A binder for this site had to cover a largely helical surface on which leucines, a methionine and aromatic rings lie among histidines, glutamines and charged side chains. The chemical problem was to bury the greasy parts without leaving their polar neighbours unsatisfied. The target was a DUF2605 domain-containing protein from an unclassified Spirulina, and the binder was a nanobody. All structures and binding outcomes here were computed, not measured.

Target sequence: MRSPEPSELVPALLEPLLDDFLYWFGQSIDRLETAPLAFMDAAEQQQLLQSIQTAVQEVRSAKALLQATGVGVAPETLATWHHWVMQGWHVAQQQRSAESASGDDNIQQQ

Starting nanobody: QVQLVESGGGLVQAGGSLRLSCAASGITIRTALMGWYRQAPGKERELVAGIYVIVGLTYYADSVKGRFTISRDNAKNTVYLQMNSLKPEDTAVYYCAALDRRSERPDYWGQGTQVTVSS

Structure prediction before any mutation:
Amino acid sequence: MRSPEPSELVPALLEPLLDDFLYWFGQSIDRLETAPLAFMDAAEQQQLLQSIQTAVQEVRSAKALLQATGVGVAPETLATWHHWVMQGWHVAQQQRSAESASGDDNIQQQ
Amino acid sequence: QVQLVESGGGLVQAGGSLRLSCAASGITIRTALMGWYRQAPGKERELVAGIYVIVGLTYYADSVKGRFTISRDNAKNTVYLQMNSLKPEDTAVYYCAALDRRSERPDYWGQGTQVTVSS
């Protein structure tokens, strides 16, 4: 019998991680689809959206495979998905910074 | 209440090293995505490094790869940024940030710590 693959040793940690990727990707996709962002070139925004949409499909496929067979995900692939999460988070921060700069004159409270 | 408290900033000569710390309370870092951002005067805030703590996945901006290392200590609920081979362009306020899908806010930020690299 062959020794277990390293990715097979982490299924209990891996599935929650894949679910987290899908959650954060969903937040990023919602942001990128809702409206053109003033701080991004339109082509850059579309490219980032497409990259994250592709990552969603990859994560869904990896999750299905993990559930069906126990086969895990290569570390390099996890790092790529993590990179896209970080890019989405950065866009969210840029949006909040732009909104704070334009909204500083709010003197009303509800 | 969530707090992120950075420390370890200061003045250092080019080529030197500093280690930043970010102590968290009110959340556990273990299930969070933790990051370091920096902002130099007159520039936009820049994502520098990130770590998905539970599995140890790391991210680095190209400008710091090979020089900076992000790490964590779950027992102390703290993340670190080891900064080696510092350059004057690394001069900035460094902010710790946290993203946690279970939190009521999209993210949390520390107050920042100044890093100044003299030539």

Numbering is sequential along each chain and follows no antibody scheme. A script chose the edits, applying each set to the best design so far, the incumbent.

The first step was L33Y/Y59L/R101F. The binder's L33, in CDR1, lay against the target's W24 and V85. Y59, in CDR2, rested on target H83 and M86 and hydrogen-bonded to Q87. R101, in CDR3, formed a salt bridge with target D20, hydrogen-bonded to the backbone of D19 and leaned on Y23. With these edits, predicted binding was far looser, and the complex could not be modelled reliably. Losing polar partners while crowding position 33 could explain that, though no single edit could be blamed.

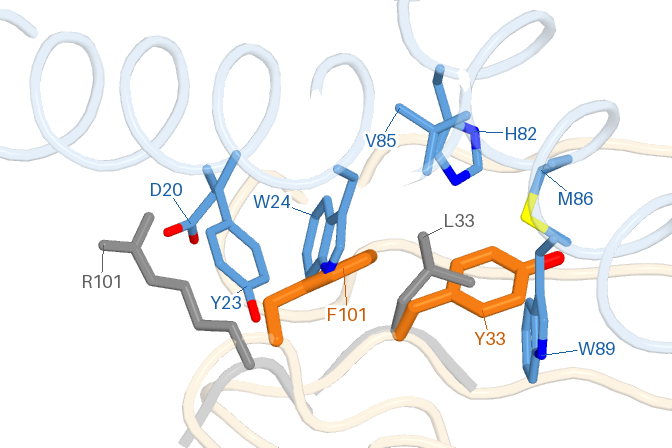
L33Y and R101F laid onto the earlier pose near target D20, W24 and V85, with old side chains gray, new ones orange and target residues blue. Dashes in these pictures mark polar contacts in a single prediction; the text counts only contacts that most of the models share.

Y59W/R101N enlarged the ring over target H83 and M86 and put a short, neutral amide in place of the arginine paired with D20. This was likely a much poorer binder than the incumbent, again without a dependable pose. Both steps had removed the arginine's charge, but both had also altered position 59.

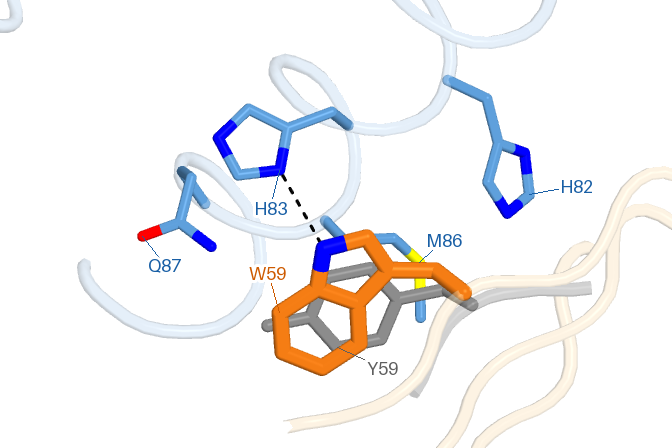
Y59W beside target H82, H83, M86 and Q87.

L57I/Y59W/L99I combined that tryptophan with changes to the CDR2 leucine on target L78 and H82 and the CDR3 leucine on target W24 and W89. Carrying these, the binder was predicted to attach less firmly. I57 kept its partners, and W59 stayed on H83 and M86, hydrogen-bonding to H83 instead of Q87. I99 held W89 but lost W24, perhaps because a side chain branched nearer the backbone could not span both rings.

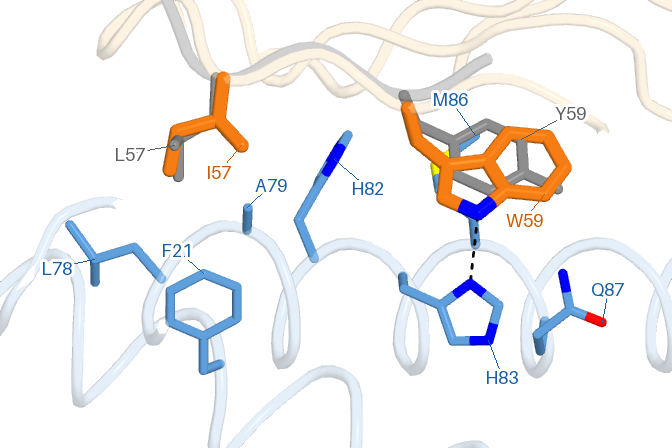
Y59W and L57I near target L78, H82, H83 and M86.

Next came L33I/Y52W/R101V. Besides the leucine on target W24 and V85 and the arginine on D20, it changed CDR2's Y52, which touched target L17, D20 and W24 and hydrogen-bonded to D20. Predicted binding loosened greatly, and no convincing pose emerged. D20 stood to lose both its salt bridge and the tyrosine hydroxyl, a plausible but unproven cause.

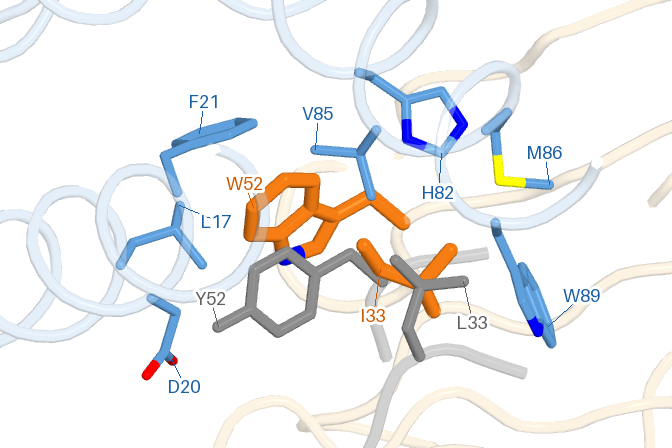
Y52W and L33I near target L17, D20, F21 and V85.

Y52F alone removed just the hydroxyl from the ring that hydrogen-bonded to target D20. It gave a likely poorer binder than the incumbent. F52 sat among target L17, F21, W24 and H82, reasonable company for a phenyl ring, but the bond to D20 was gone. So were the hydrogen bonds from binder R101 to target D19 and from binder D107 to target W89. The new packing apparently did not repay those losses.

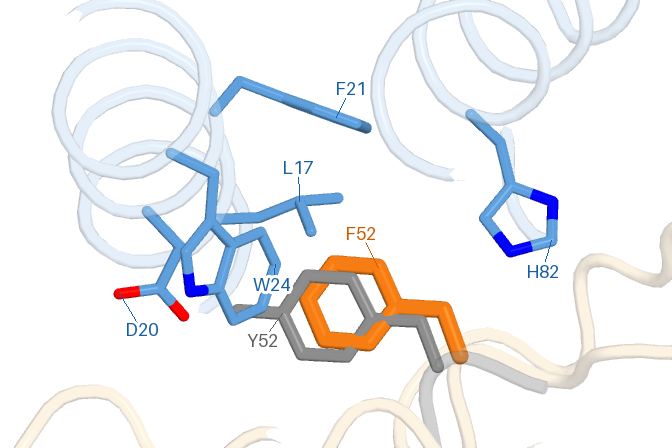
Y52F among target L17, D20, F21, W24 and H82.

Y52F/D107E repeated that edit and lengthened the CDR3 aspartate, which lay on target W89, hydrogen-bonded to it and formed a salt bridge with R96. With both, the binder was expected to attach more firmly, and it became the incumbent. F52 had the same neighbours as in the previous step, while E107 kept the bridge to R96 and hydrogen-bonded to target Q93. Since only D107E separated the two variants, it earned the credit in this background, probably because the extra methylene positioned the carboxylate better.

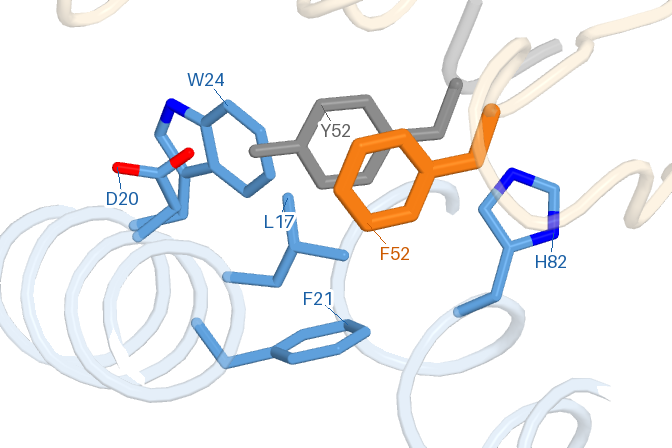
Y52F with target L17, D20, F21, W24 and H82 around it.

R102Y replaced another CDR3 arginine, which in the new incumbent also formed a salt bridge with target D20. Modelled binding became looser. Y102 found no lasting partner, and binder L33 slipped away from target W24 and V85. The likely cost was giving up a charge pair for a ring with nothing to rest on.

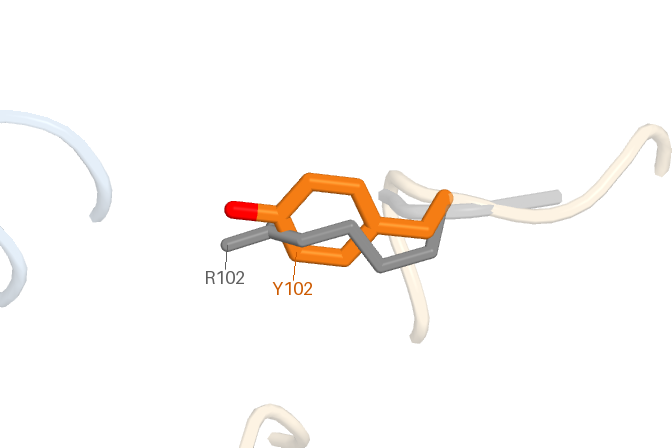
R102Y, with the old binder laid onto the new pose and no target residue near enough to draw.

E107V exchanged the glutamate that engaged target Q93 and R96 for a small hydrophobic side chain. The result was likely a far poorer binder than the incumbent, with no trustworthy pose. Valine can neither accept a side-chain hydrogen bond nor balance an arginine, so this single edit argued strongly for an acid here.

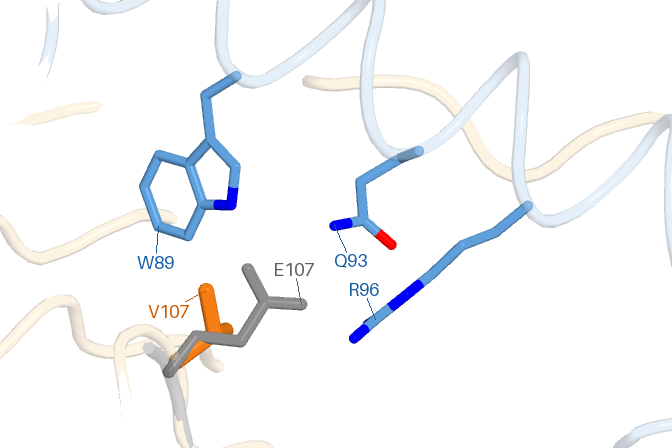
E107V laid onto the earlier pose near target W89, Q93 and R96.

G35V added a side chain in CDR1, where the glycine only grazed target W89. Carrying it, the binder was predicted to attach more firmly, and the edit was kept. V35 nestled against target M86 and W89, apparently filling a hydrophobic gap. The surroundings adjusted too: framework Y37 gained packing and a hydrogen bond with target H90, and binder I54 reached target L13, although L33 left target W24 and V85.

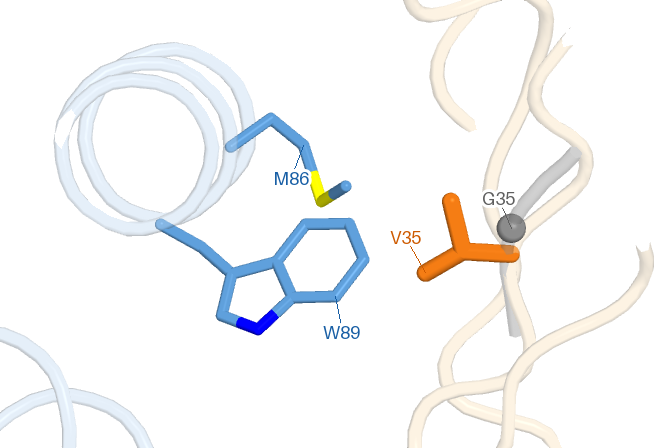
G35V against target M86 and W89.

G50V/R101Y put valine at a CDR2 glycine that brushed target H82, and tyrosine at the arginine lying along target D19, D20 and Y23. Predicted binding was much looser, and the binder could not be placed with confidence. Position 50 may have lacked room, or the lost salt bridge to D20 may have been enough.

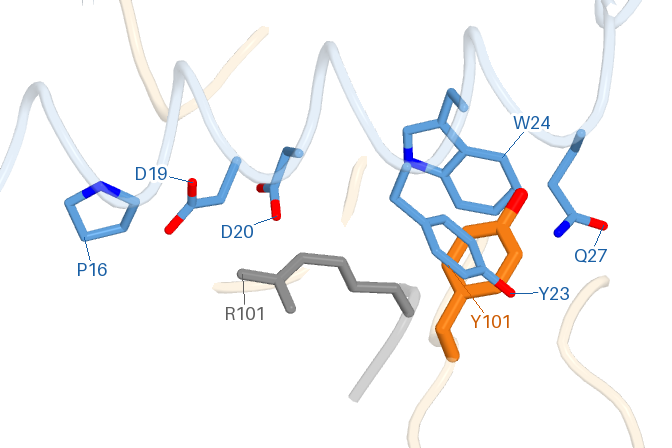
R101Y laid onto the earlier pose near target D19, D20, Y23 and W24.

I54Y/A97W introduced aromatic rings at the CDR2 isoleucine on target L13 and the CDR3 alanine on target W89. This was likely a far poorer binder than the incumbent, and it yielded no reliable pose. Crowding was a reasonable guess, since even alanine already reached W89, but the tyrosine could also have been responsible.

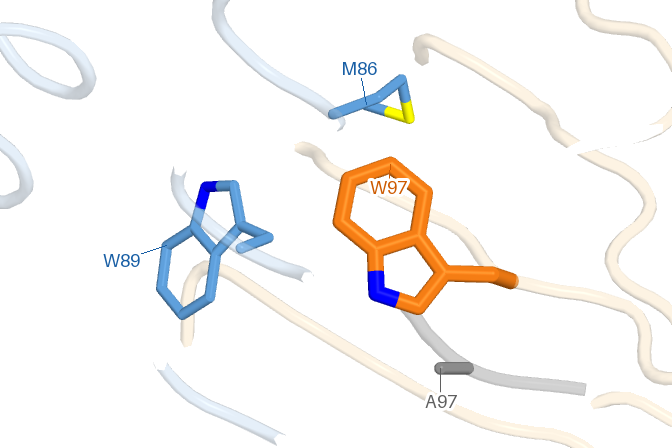
A97W beside target M86 and W89.

Y59W/R102Y/P106R changed the tyrosine that now covered target H82, H83 and M86 and hydrogen-bonded to Q87, the second arginine on D20, and a CDR3 proline that skimmed target W24. The binder was predicted to attach more firmly, and all three edits passed into the incumbent. W59 kept the packing and hydrogen-bonded to H83, Y102 only grazed D20, and R106 both lay against target Y23 and hydrogen-bonded to it. Y59W and R102Y had each appeared in losing variants, so the gain presumably depended on P106R, on the combination or on the changed background.

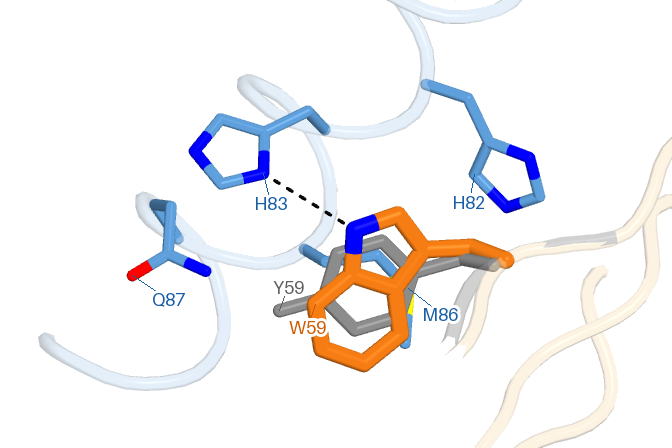
Y59W over target H82, H83, M86 and Q87.

T31S removed a methyl group from a CDR1 threonine in glancing contact with target D20. Predicted binding held steady, and the incumbent stayed. Serine was just as peripheral, suggesting that the methyl had contributed little.

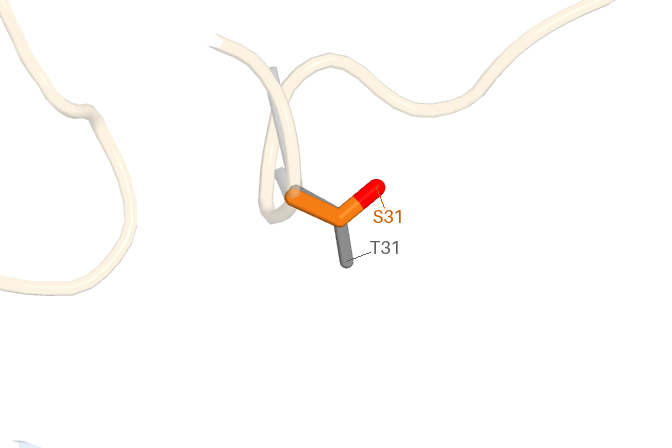
T31S, with no target residue near enough to draw.

W59M/L99F replaced the indole on target H82, H83 and M86 with a flexible chain, and enlarged the leucine on target W24 and W89. It was likely a much poorer binder than the incumbent, with no credible pose. Methionine could not supply the hydrogen bond to H83, and phenylalanine may have fitted badly against the tryptophans. The two effects could not be separated.

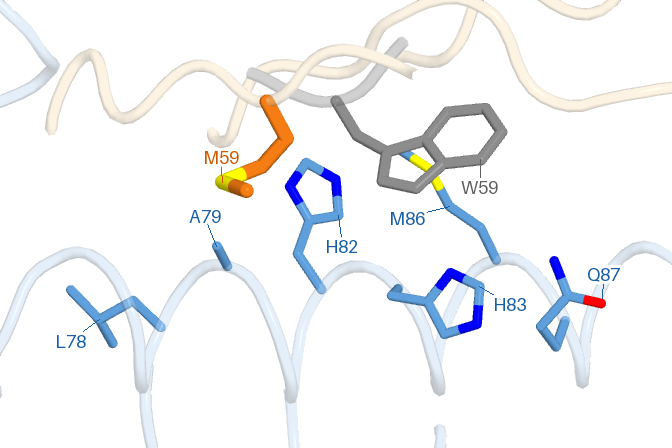
W59M near target H82, H83, M86 and Q87.

L33V shortened the CDR1 leucine, which by now rested on target H82 and M86. Carrying it, the binder was expected to attach far less firmly. V33 made only marginal contact with target W24 and M86, while binder R101 lost its packing on target D19 and R106 its packing on Y23. Leucine's reach and shape seemed to help seat the neighbouring loop as well as fill its own space.

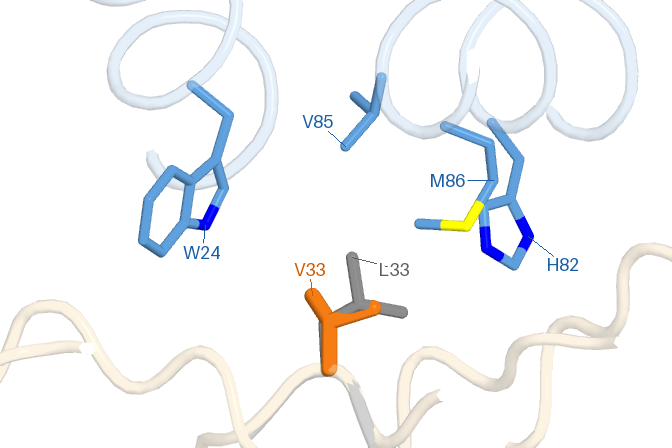
L33V among target W24, H82, V85 and M86.

L57V/R101H trimmed the leucine on target L78 and H82 and put histidine at the arginine along target D19, D20 and Y23. Modelled binding was far looser. V57 traded its partners for target A79. H101 touched target L17 and D20 and hydrogen-bonded to D20, but the salt bridge was lost. Both side chains were shorter, and histidine is mostly neutral, so reach and charge may each have mattered.

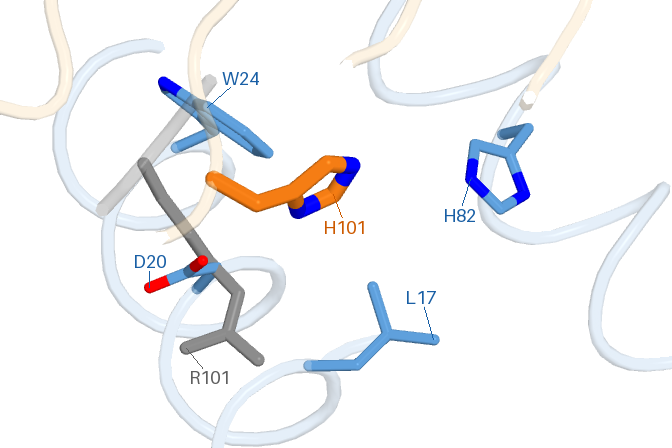
R101H near target L17, D20, W24 and H82, with the old binder laid onto the new pose.

R106I replaced the arginine that packed against and hydrogen-bonded to target Y23. The variant was likely on par with the incumbent and was not adopted. I106 settled on target W24 instead, suggesting that hydrophobic contact with one ring could stand in for the arginine's hold on the other.

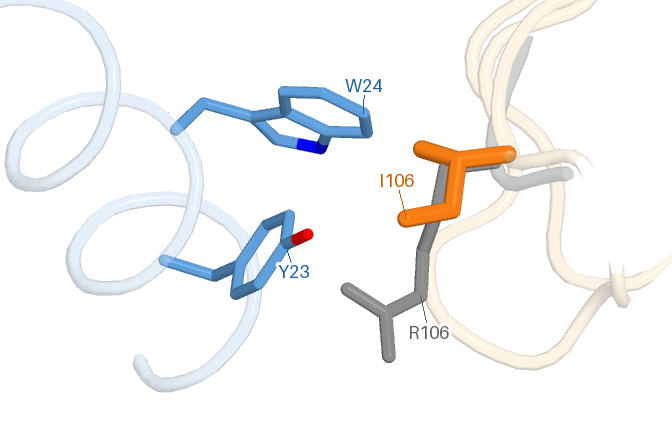
R106I beside target Y23 and W24.

The best design overall therefore carried G35V/Y52F/Y59W/R102Y/P106R/D107E. It was predicted to bind far better than the starting nanobody, with a confidently modelled interface.

Final nanobody: QVQLVESGGGLVQAGGSLRLSCAASGITIRTALMVWYRQAPGKERELVAGIFVIVGLTWYADSVKGRFTISRDNAKNTVYLQMNSLKPEDTAVYYCAALDRYSERREYWGQGTQVTVSS

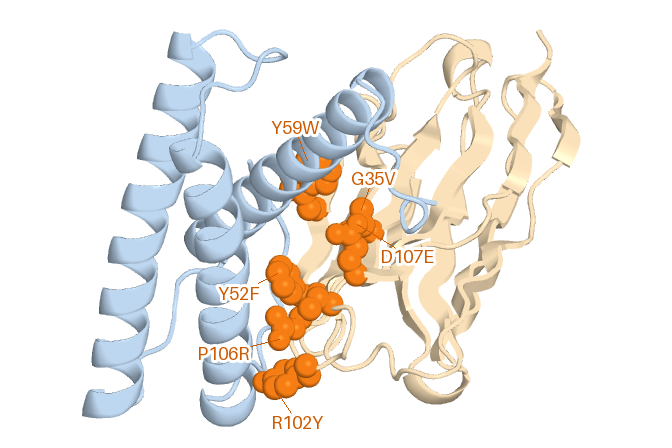
The final complex, with the target pale blue, the binder pale orange and side chains that differ from the start as orange spheres.

Against this target, the predictions favored a closely fitted hydrophobic centre. The best-supported choices were leucine at binder position 33, against target H82 and M86, and valine at 35, against M86 and W89. Around them, leucine at 57 covered target L78 and H82, and leucine at 99 spanned W24 and W89. An aromatic ring suited 52, near target L17 and F21, and another suited 59, over H83 and M86, although F52 and W59 each prevailed only alongside other edits. Framework Y37, L47 and W109 completed the cover over target W89, H90 and Q93.

The predictions also favored complementary charges on either side. Binder position 107 needed an acid facing target R96 and Q93, preferably glutamate when paired with F52. Position 101 was best left as arginine facing target D20: every variant that replaced it fared far worse, though each carried other edits. Positions 31 and 106 tolerated the substitutions tried singly there. The clearest things to avoid were removing the acid at 107 and shortening the leucine at 33. On less direct evidence, the predictions also discouraged removing the charge at 101, reshaping the leucines at 57 and 99, and adding bulk at 50, 54 or 97.